Interviewer: What is the target?

Designer: It is a carrier domain-containing protein from Actinomycetes, and the design is a helical minibinder of 92 residues. The site lies mostly on the target's helices, with some loop residues, and mixes hydrophobic, polar and acidic side chains.

Interviewer: The target sequence is: MNTTKDRLRRVLVDSLRLPRRPESIPDSGLREELGIDSVMGLEFLIWVENEFGIQIQDEDLNVELVDSLDKLAEYVDSRTAAAAG

The starting binder is: SRLKREVEAAEERWGTMVEAFNASIEANLELALSVGRHMERFLGTIKRLKRRVKAAGDEELIERIEKLLEEAKEGVAEARRMLEEEIARQAQ

Predicted complex (target, then binder):
């Protein structure tokens, strides 16, 4: 039972080498909680592209998308459905 | 103005991409390749924004976007050279 958010937590921890277990990652406020700057956010989003086989649009490749796992999961799910169609 | 905010955002995003590319090129080729592709696509985004800025006739924004476009063209060309060199180095 791997939800999109569960996968996003693992990618976040692995890509940024965070000293945290994936299950400890909160659903929101990620940039402030984890100390993610703009470069780290970009790196994470690129790893998300690789994990899910999607392409994040230029205007969405921004730190705001990193703040909420709910919003990011919705984005990923919407892009995954578009890619499969 | 809306166009001013878009130009400022483009300048910031370009800077972030350059930083990410430089940080990744020697340590993580897969990441550097991905950043490089985004930089190339963003060049098209900058060109489209430039057309909108020129149509609006804001001379200050025209200078800013033209400067950004030139920096981005040079940056993409340099990123390509760095990637080709790193790919060749790893193939040895």
């Amino acid at each position: 039972m791997n939800t999109t958010k569960d996968r996003l937590r693992r990618v976040l921890v692995d890509s940024l080498r965070l000293p945290r277990r994936p299950e400890s990652i909160p659903d929101s406020g990620l940039r402030e909680e984890l100390g993610i700057d703009s470069v780290m956010g970009l790196e994470f989003l690129i790893w998300v592209e690789n994990e899910f086989g999607i392409q994040i649009q230029d205007e969405d490749l921004n730190v705001e998308l990193v703040d909420s796992l709910d919003k990011l999961a919705e984005y990923v799910d919407s892009r995954t459905a578009a890619a499969a169609g | 103005s809306r166009l001013k905010r878009e130009v400022e955002a483009a300048e910031e995003r370009w800077g972030t991409m350059v930083e990410a590319f430089n940080a990744s090129i020697e340590a993580n080729l897969e990441l550097a390749l991905s950043v490089g592709r985004h930089m190339e696509r963003f060049l098209g985004t900058i060109k489209r924004l430039k057309r909108r800025v020129k149509a609006a006739g804001d001379e200050e924004l025209i200078e800013r976007i033209e400067k950004l476009l030139e920096e981005a063209k040079e940056g993409v060309a340099e990123a390509r050279r760095m990637l080709e060199e790193e790919i060749a180095r790893q193939a040895q």

How certain is what follows?

Designer: The structures and binding effects may be credible, but all are computed and none is measured.

Interviewer: With the starting binder as the baseline, what does L31R do?

Designer: Binder Leu31 sits in helix 2, with unknown contacts because the baseline has no reliable placement on the target. The variant underperforms in silico. It cannot be placed reliably either, so contacts offer no explanation.

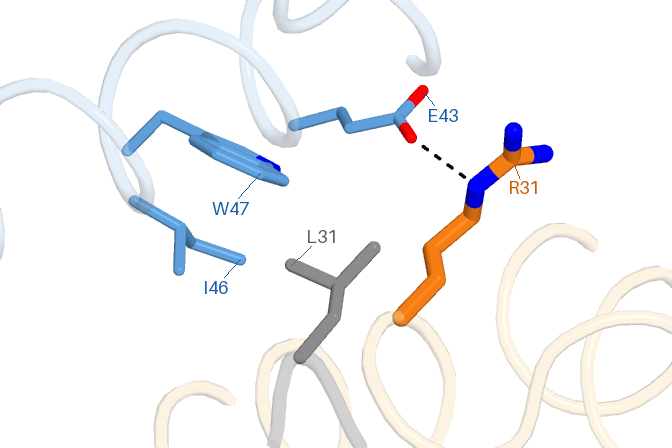
The L31R edit, with the old side chain in gray, the new one in orange, and target Glu43, Ile46 and Trp47 in blue. Each close-up shows one of several predicted models, with close polar atoms joined by dashes; the text goes by what most predictions agree on, which may be fewer bonds.

Interviewer: And T45S, on the same helix?

Designer: Binder Thr45 likewise has no assignable partner. The edit is predicted to be tolerated, with no real gain, so the baseline stays. Ser45 hydrogen-bonds to target Asp58, and the hydroxyl that serine shares with threonine may make the two interchangeable.

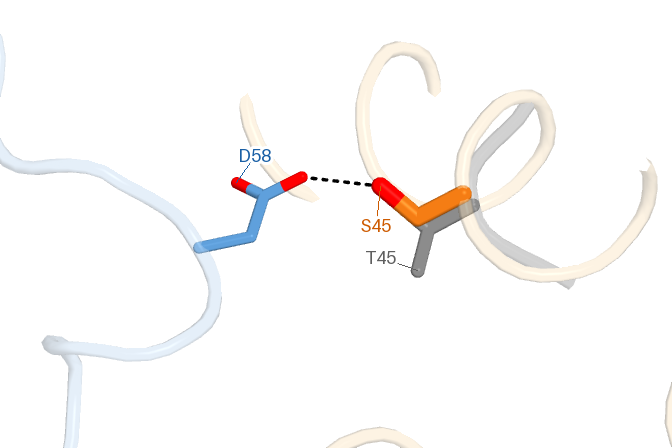
The T45S edit beside target Asp58.

Interviewer: What about H38N?

Designer: The contacts of binder His38, also in helix 2, are undefined in this baseline. Asparagine is predicted to be damaging, and histidine stays. The edit trades a ring for a smaller amide, but without a trustworthy complex the cause remains open.

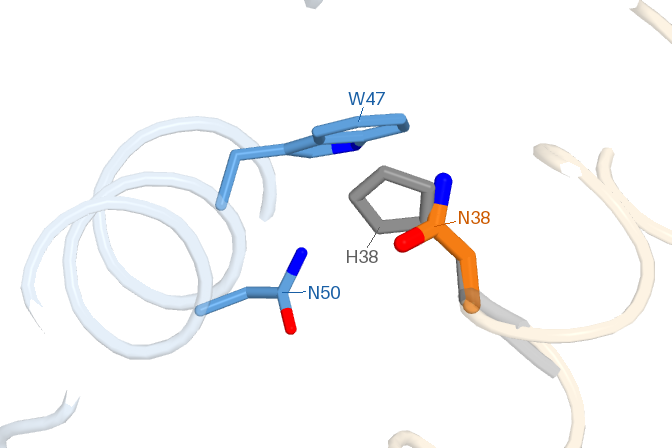
The H38N edit with target Trp47 and Asn50, the old binder overlaid on the new pose.

Interviewer: How does E12F/R13L fare?

Designer: Binder Glu12 and Arg13 are charged neighbors in helix 1, with no established contacts. This variant outperforms the baseline in silico by a wide margin and replaces it. The binder now has a defined position, with Phe12 against target Ser38 and Leu13 against target Leu61. Hydrophobic side chains are probably easier to bury here than charged ones, though neither edit can be credited alone.

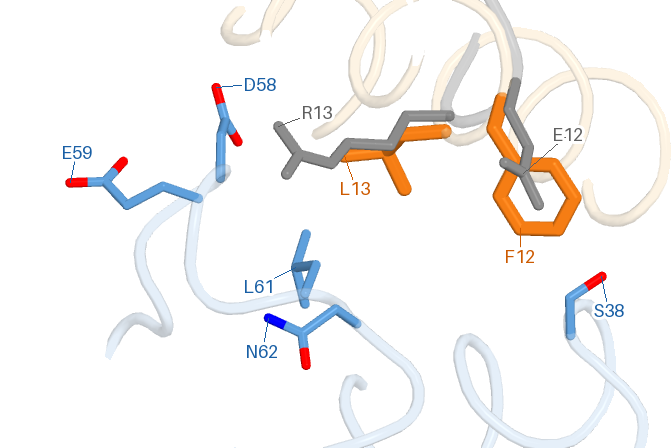
The E12F/R13L edits with target Ser38, Asp58, Glu59, Leu61 and Asn62.

Interviewer: On that baseline, what happens with M17V/R41S?

Designer: Binder Met17 in helix 1 rests on target Leu42, and binder Arg41 in helix 2 lies against target Gln55. The pair is predicted to be severely damaging and is dropped. The binder no longer settles into a clear position. Shorter side chains may fail to reach those partners, but either edit could be responsible.

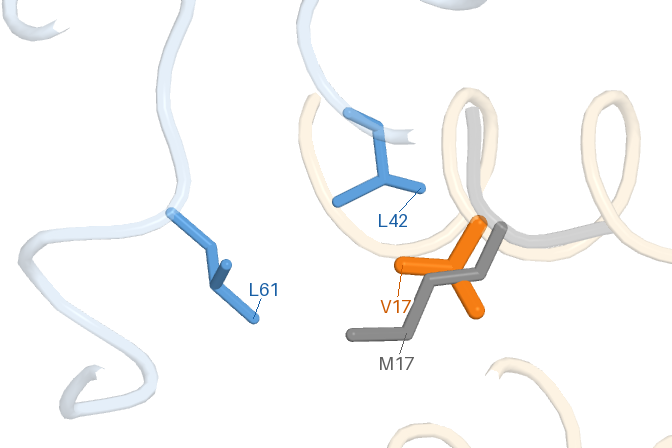
The M17V edit with target Leu42 and Leu61.

Interviewer: What does L13F do?

Designer: Binder Leu13 touches target Leu61, and with phenylalanine there the variant greatly underperforms in silico. Phe13 still meets that leucine. Binder Leu31 gains contact with target Trp47, and binder Arg41 forms a salt bridge to target Asp58, while binder Thr45 loses its hydrogen bond to that aspartate. The bulkier ring may shift the interface, and added contacts need not mean a better fit.

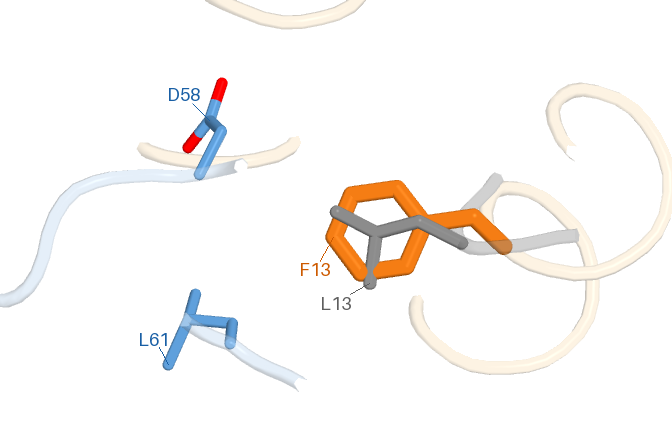
The L13F edit beside target Asp58 and Leu61.

Interviewer: And T16M?

Designer: Binder Thr16, in helix 1, nestles among target Ser38, Val39 and Leu42. Methionine is predicted to be highly damaging, so threonine stays. No dependable arrangement of the complex remains, which suggests that the space suits a compact side chain better than a long one.

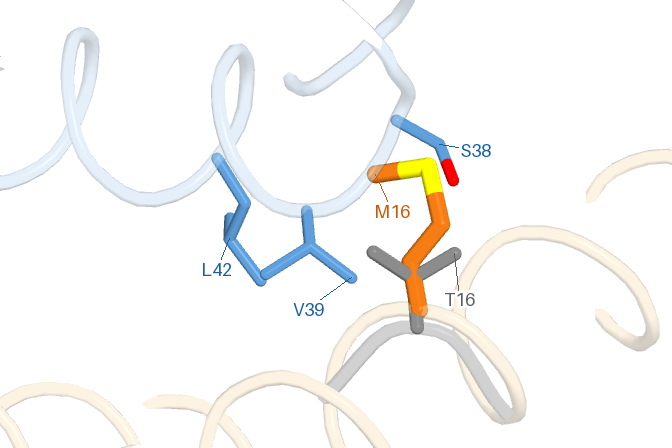
The T16M edit among target Ser38, Val39 and Leu42.

Interviewer: What comes of F42Y?

Designer: Binder Phe42, in helix 2, lies against target Asp58. The variant performs on a par with the baseline in silico and is not carried forward. Tyr42 keeps that contact, while binder Arg41 adds a salt bridge to target Asp58 and a hydrogen bond to the backbone of target Ile56. These bring no evident benefit, and either aromatic ring seems to serve.

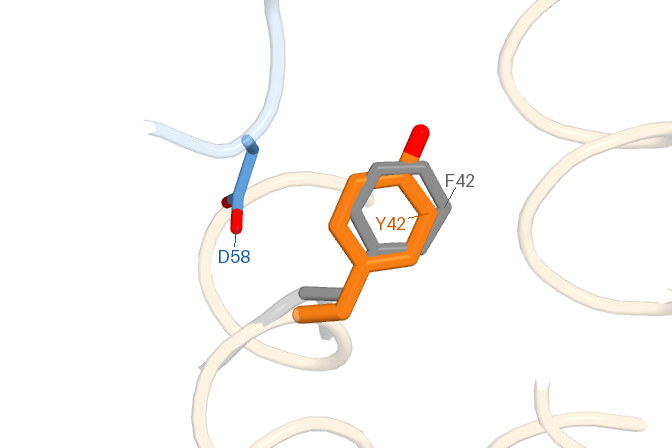
The F42Y edit next to target Asp58.

Interviewer: How about A20I/E30L?

Designer: Binder Ala20 in helix 1 only grazes target Val39 and Leu42, as binder Glu30 in helix 2 does target Trp47 and Asn50. The combination underperforms in silico and is set aside. Ile20 reaches target Val39, Leu42 and Glu43, and binder Leu30 and Leu31 meet target Trp47. However, binder Thr16 loses target Ser38, and binder His38 loses target Ile46. The new packing may come at the expense of the old, with each edit's share unknown.

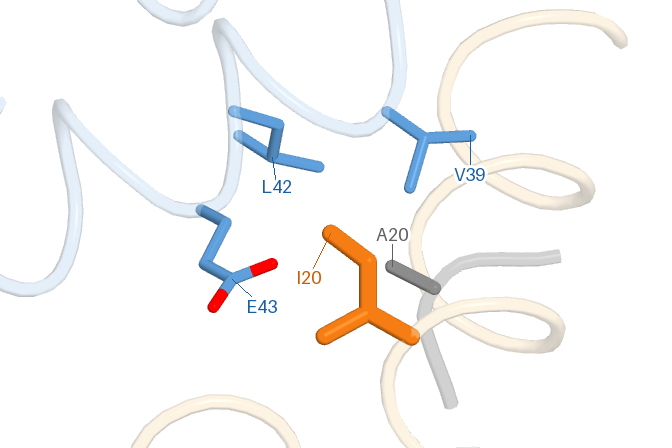
The A20I edit with target Val39, Leu42 and Glu43.

Interviewer: What is the effect of F12L?

Designer: The ring of binder Phe12 covers target Ser38. Leucine is predicted to be very damaging, and the binder's placement becomes uncertain. Hydrophobic character alone is apparently insufficient here, and the broad, flat face of the ring may be what matters.

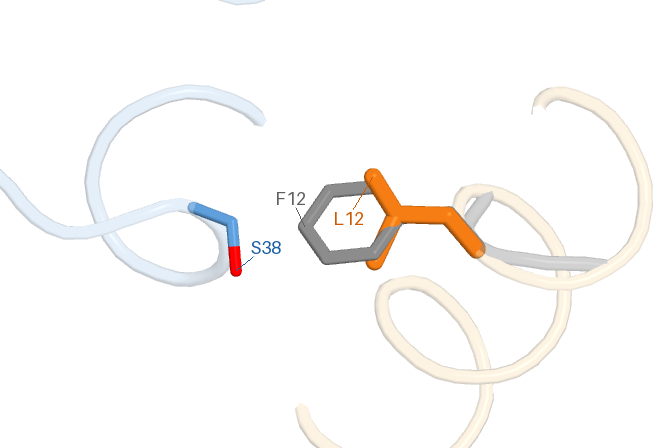
The F12L edit near target Ser38, the variant overlaid on the baseline's pose.

Interviewer: And L13D?

Designer: Binder Leu13 again starts out against target Leu61. This variant underperforms heavily in silico, leaving the baseline unchanged. It has no convincing docked position, plausibly because a short, charged carboxylate is costly to strip of water beside a leucine.

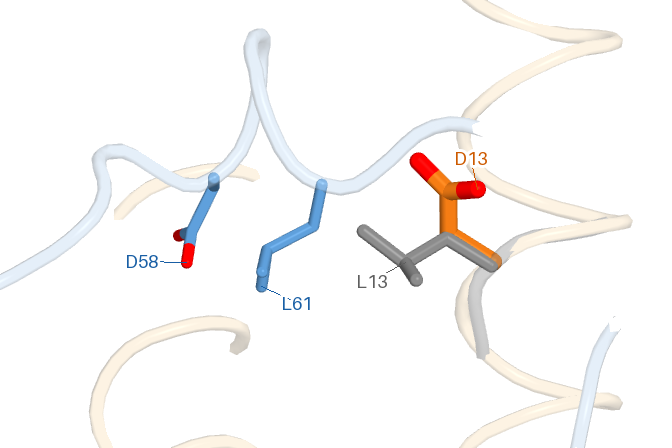
The L13D edit with target Asp58 and Leu61, the variant overlaid on the baseline's pose.

Interviewer: What does T45K bring?

Designer: In this baseline, binder Thr45 touches target Asp58 and hydrogen-bonds to it. The edit is predicted to be damaging and is not kept. Lys45 stays in contact and makes a salt bridge to the aspartate, but binder Leu13 parts from target Leu61. The longer side chain may displace the binder enough to outweigh the charge pairing.

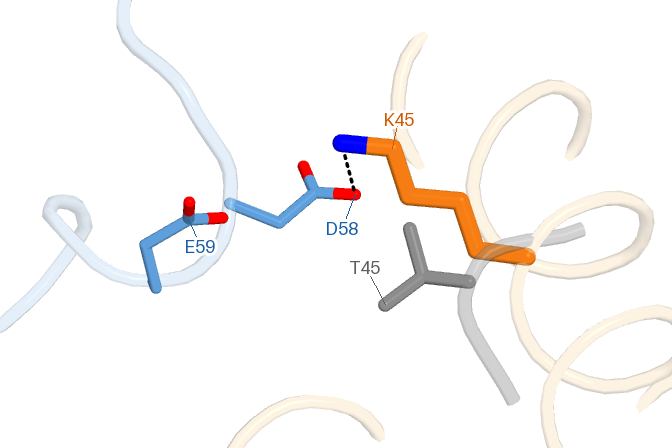
The T45K edit beside target Asp58 and Glu59.

Interviewer: How does T16L compare with the baseline?

Designer: It replaces binder Thr16, which contacts target Ser38, Val39 and Leu42, and it underperforms in silico. Of those partners Leu16 keeps only Ser38, although binder Leu31 picks up target Trp47 and binder His38 comes against target Glu49. As with methionine, the larger side chain probably fits poorly, and threonine remains.

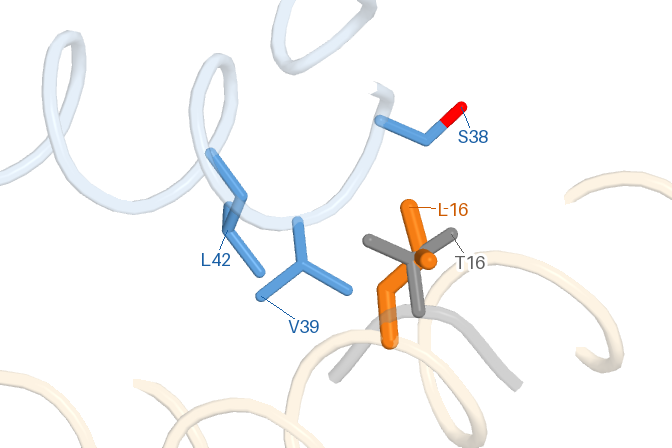
The T16L edit with target Ser38, Val39 and Leu42.

Interviewer: What about E30F?

Designer: Binder Glu30 makes only glancing contact with target Trp47 and Asn50. Phenylalanine is predicted to be advantageous, and this variant becomes the baseline. Phe30 sits against target Ile46, Trp47 and Asn50, while binder His38 gives up target Ile46. An aromatic ring likely covers this largely hydrophobic patch better than a carboxylate does. Leucine here appears only alongside A20I, so it allows no clean comparison.

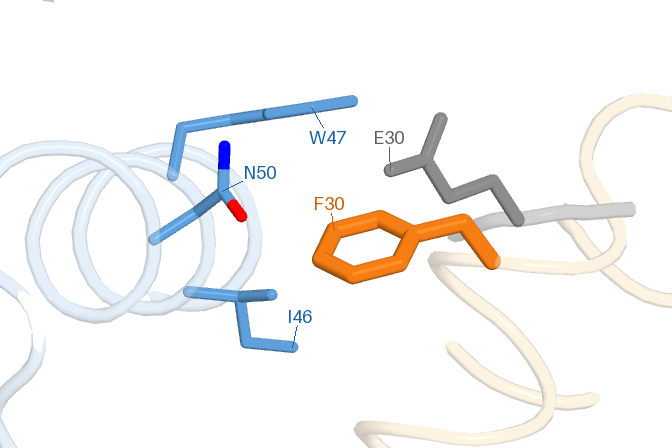
The E30F edit with target Ile46, Trp47 and Asn50.

Interviewer: What happens with T16G/H38M?

Designer: Binder Thr16 touches target Ser38, Val39 and Leu42, while binder His38 hydrogen-bonds to target Glu49 and leans on target Leu61. Together the edits are predicted to be strongly damaging, and neither is kept. The complex loses its defined geometry. Glycine removes the side chain and tends to loosen helices, and methionine cannot replace histidine's hydrogen bond, so either or both may be at fault.

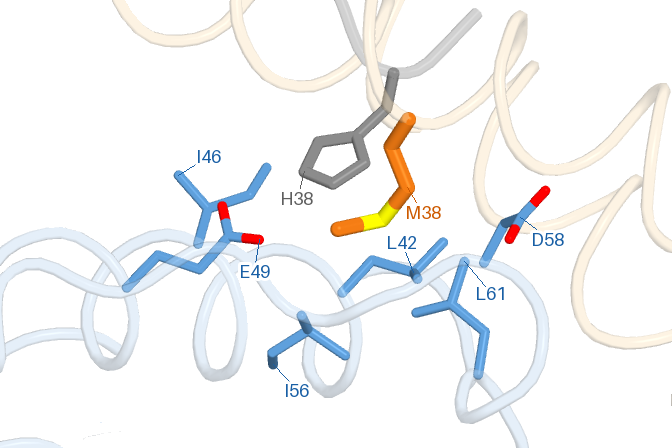
The H38M edit with target Leu42, Ile46, Glu49, Ile56, Asp58 and Leu61.

Interviewer: And E74R?

Designer: Binder Glu74 is in helix 3 and has no persistent contact with the target. The charge reversal is predicted to be tolerated but no better, so the baseline holds. Arg74 finds no lasting partner either, presumably because it lies away from the interface.

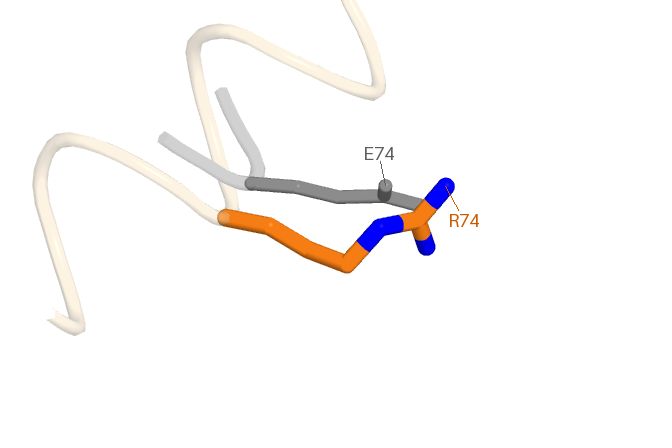
The E74R edit, with no target residue close enough to draw.

Interviewer: What does A20L do?

Designer: Binder Ala20 scarcely reaches target Val39 and Leu42. With leucine, the variant outperforms the baseline in silico and takes its place. Leu20 engages both residues along with target Glu43, probably filling space that alanine leaves empty. Isoleucine reaches the same partners in A20I/E30L, so the different outcome may reflect its branching near the backbone or the residue at binder position 30.

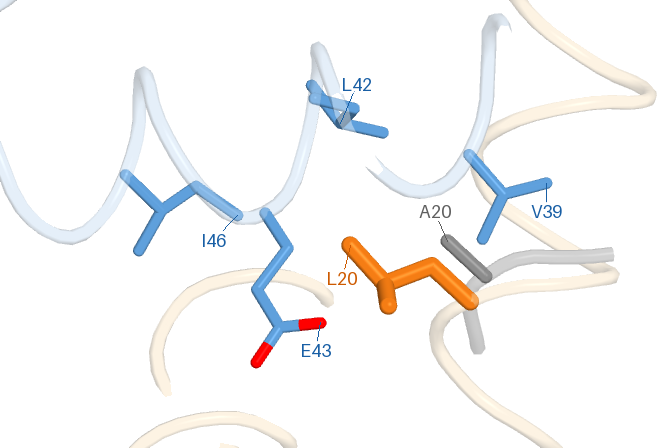
The A20L edit with target Val39, Leu42, Glu43 and Ile46.

Interviewer: Which design comes out best overall?

Designer: The one carrying E12F/R13L/A20L/E30F. It far outperforms the starting binder in silico, and its interface is predicted with confidence. Its sequence is: SRLKREVEAAEFLWGTMVELFNASIEANLFLALSVGRHMERFLGTIKRLKRRVKAAGDEELIERIEKLLEEAKEGVAEARRMLEEEIARQAQ

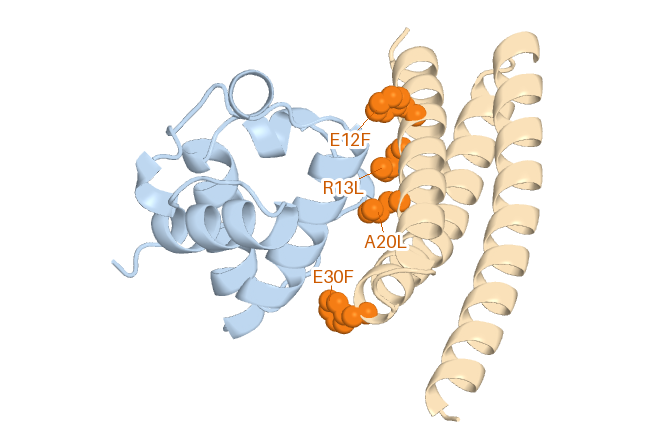
The whole final complex, with the target in pale blue, the binder in pale orange, and side chains that differ from the start as orange spheres.

Interviewer: What does this target want from a binder?

Designer: The predictions favor well-fitted hydrophobic side chains along helices 1 and 2, supported by hydrogen bonds. On binder helix 1, that means an aromatic Phe12 over target Ser38, Leu13 against target Leu61, and a compact Thr16 among target Ser38, Val39 and Leu42. Binder Leu20 spans target Val39, Leu42 and Glu43, and binder Glu19 also touches that valine.

On helix 2, they favor an aromatic Phe30 by target Trp47 and Asn50. In the final model, binder Leu31, Val35 and His38 gather around target Ile46, and binder Phe42, where tyrosine also serves, meets target Asp58. Hydrogen bonds join binder His38 to target Glu49, binder Arg41 to target Gln55, and binder Thr45 to target Asp58, where a small hydroxyl-bearing residue seems sufficient.

Interviewer: And what should a binder avoid?

Designer: The predictions disfavor leucine in place of the ring at binder position 12, aspartate or phenylalanine at 13, and longer side chains such as methionine or leucine at 16 and lysine at 45. Arginine at 31 and asparagine at 38 fare poorly in the starting binder, and shortening 17 and 41 together is costly. A new salt bridge is no assurance of better predicted binding, particularly when an existing contact is lost along the way.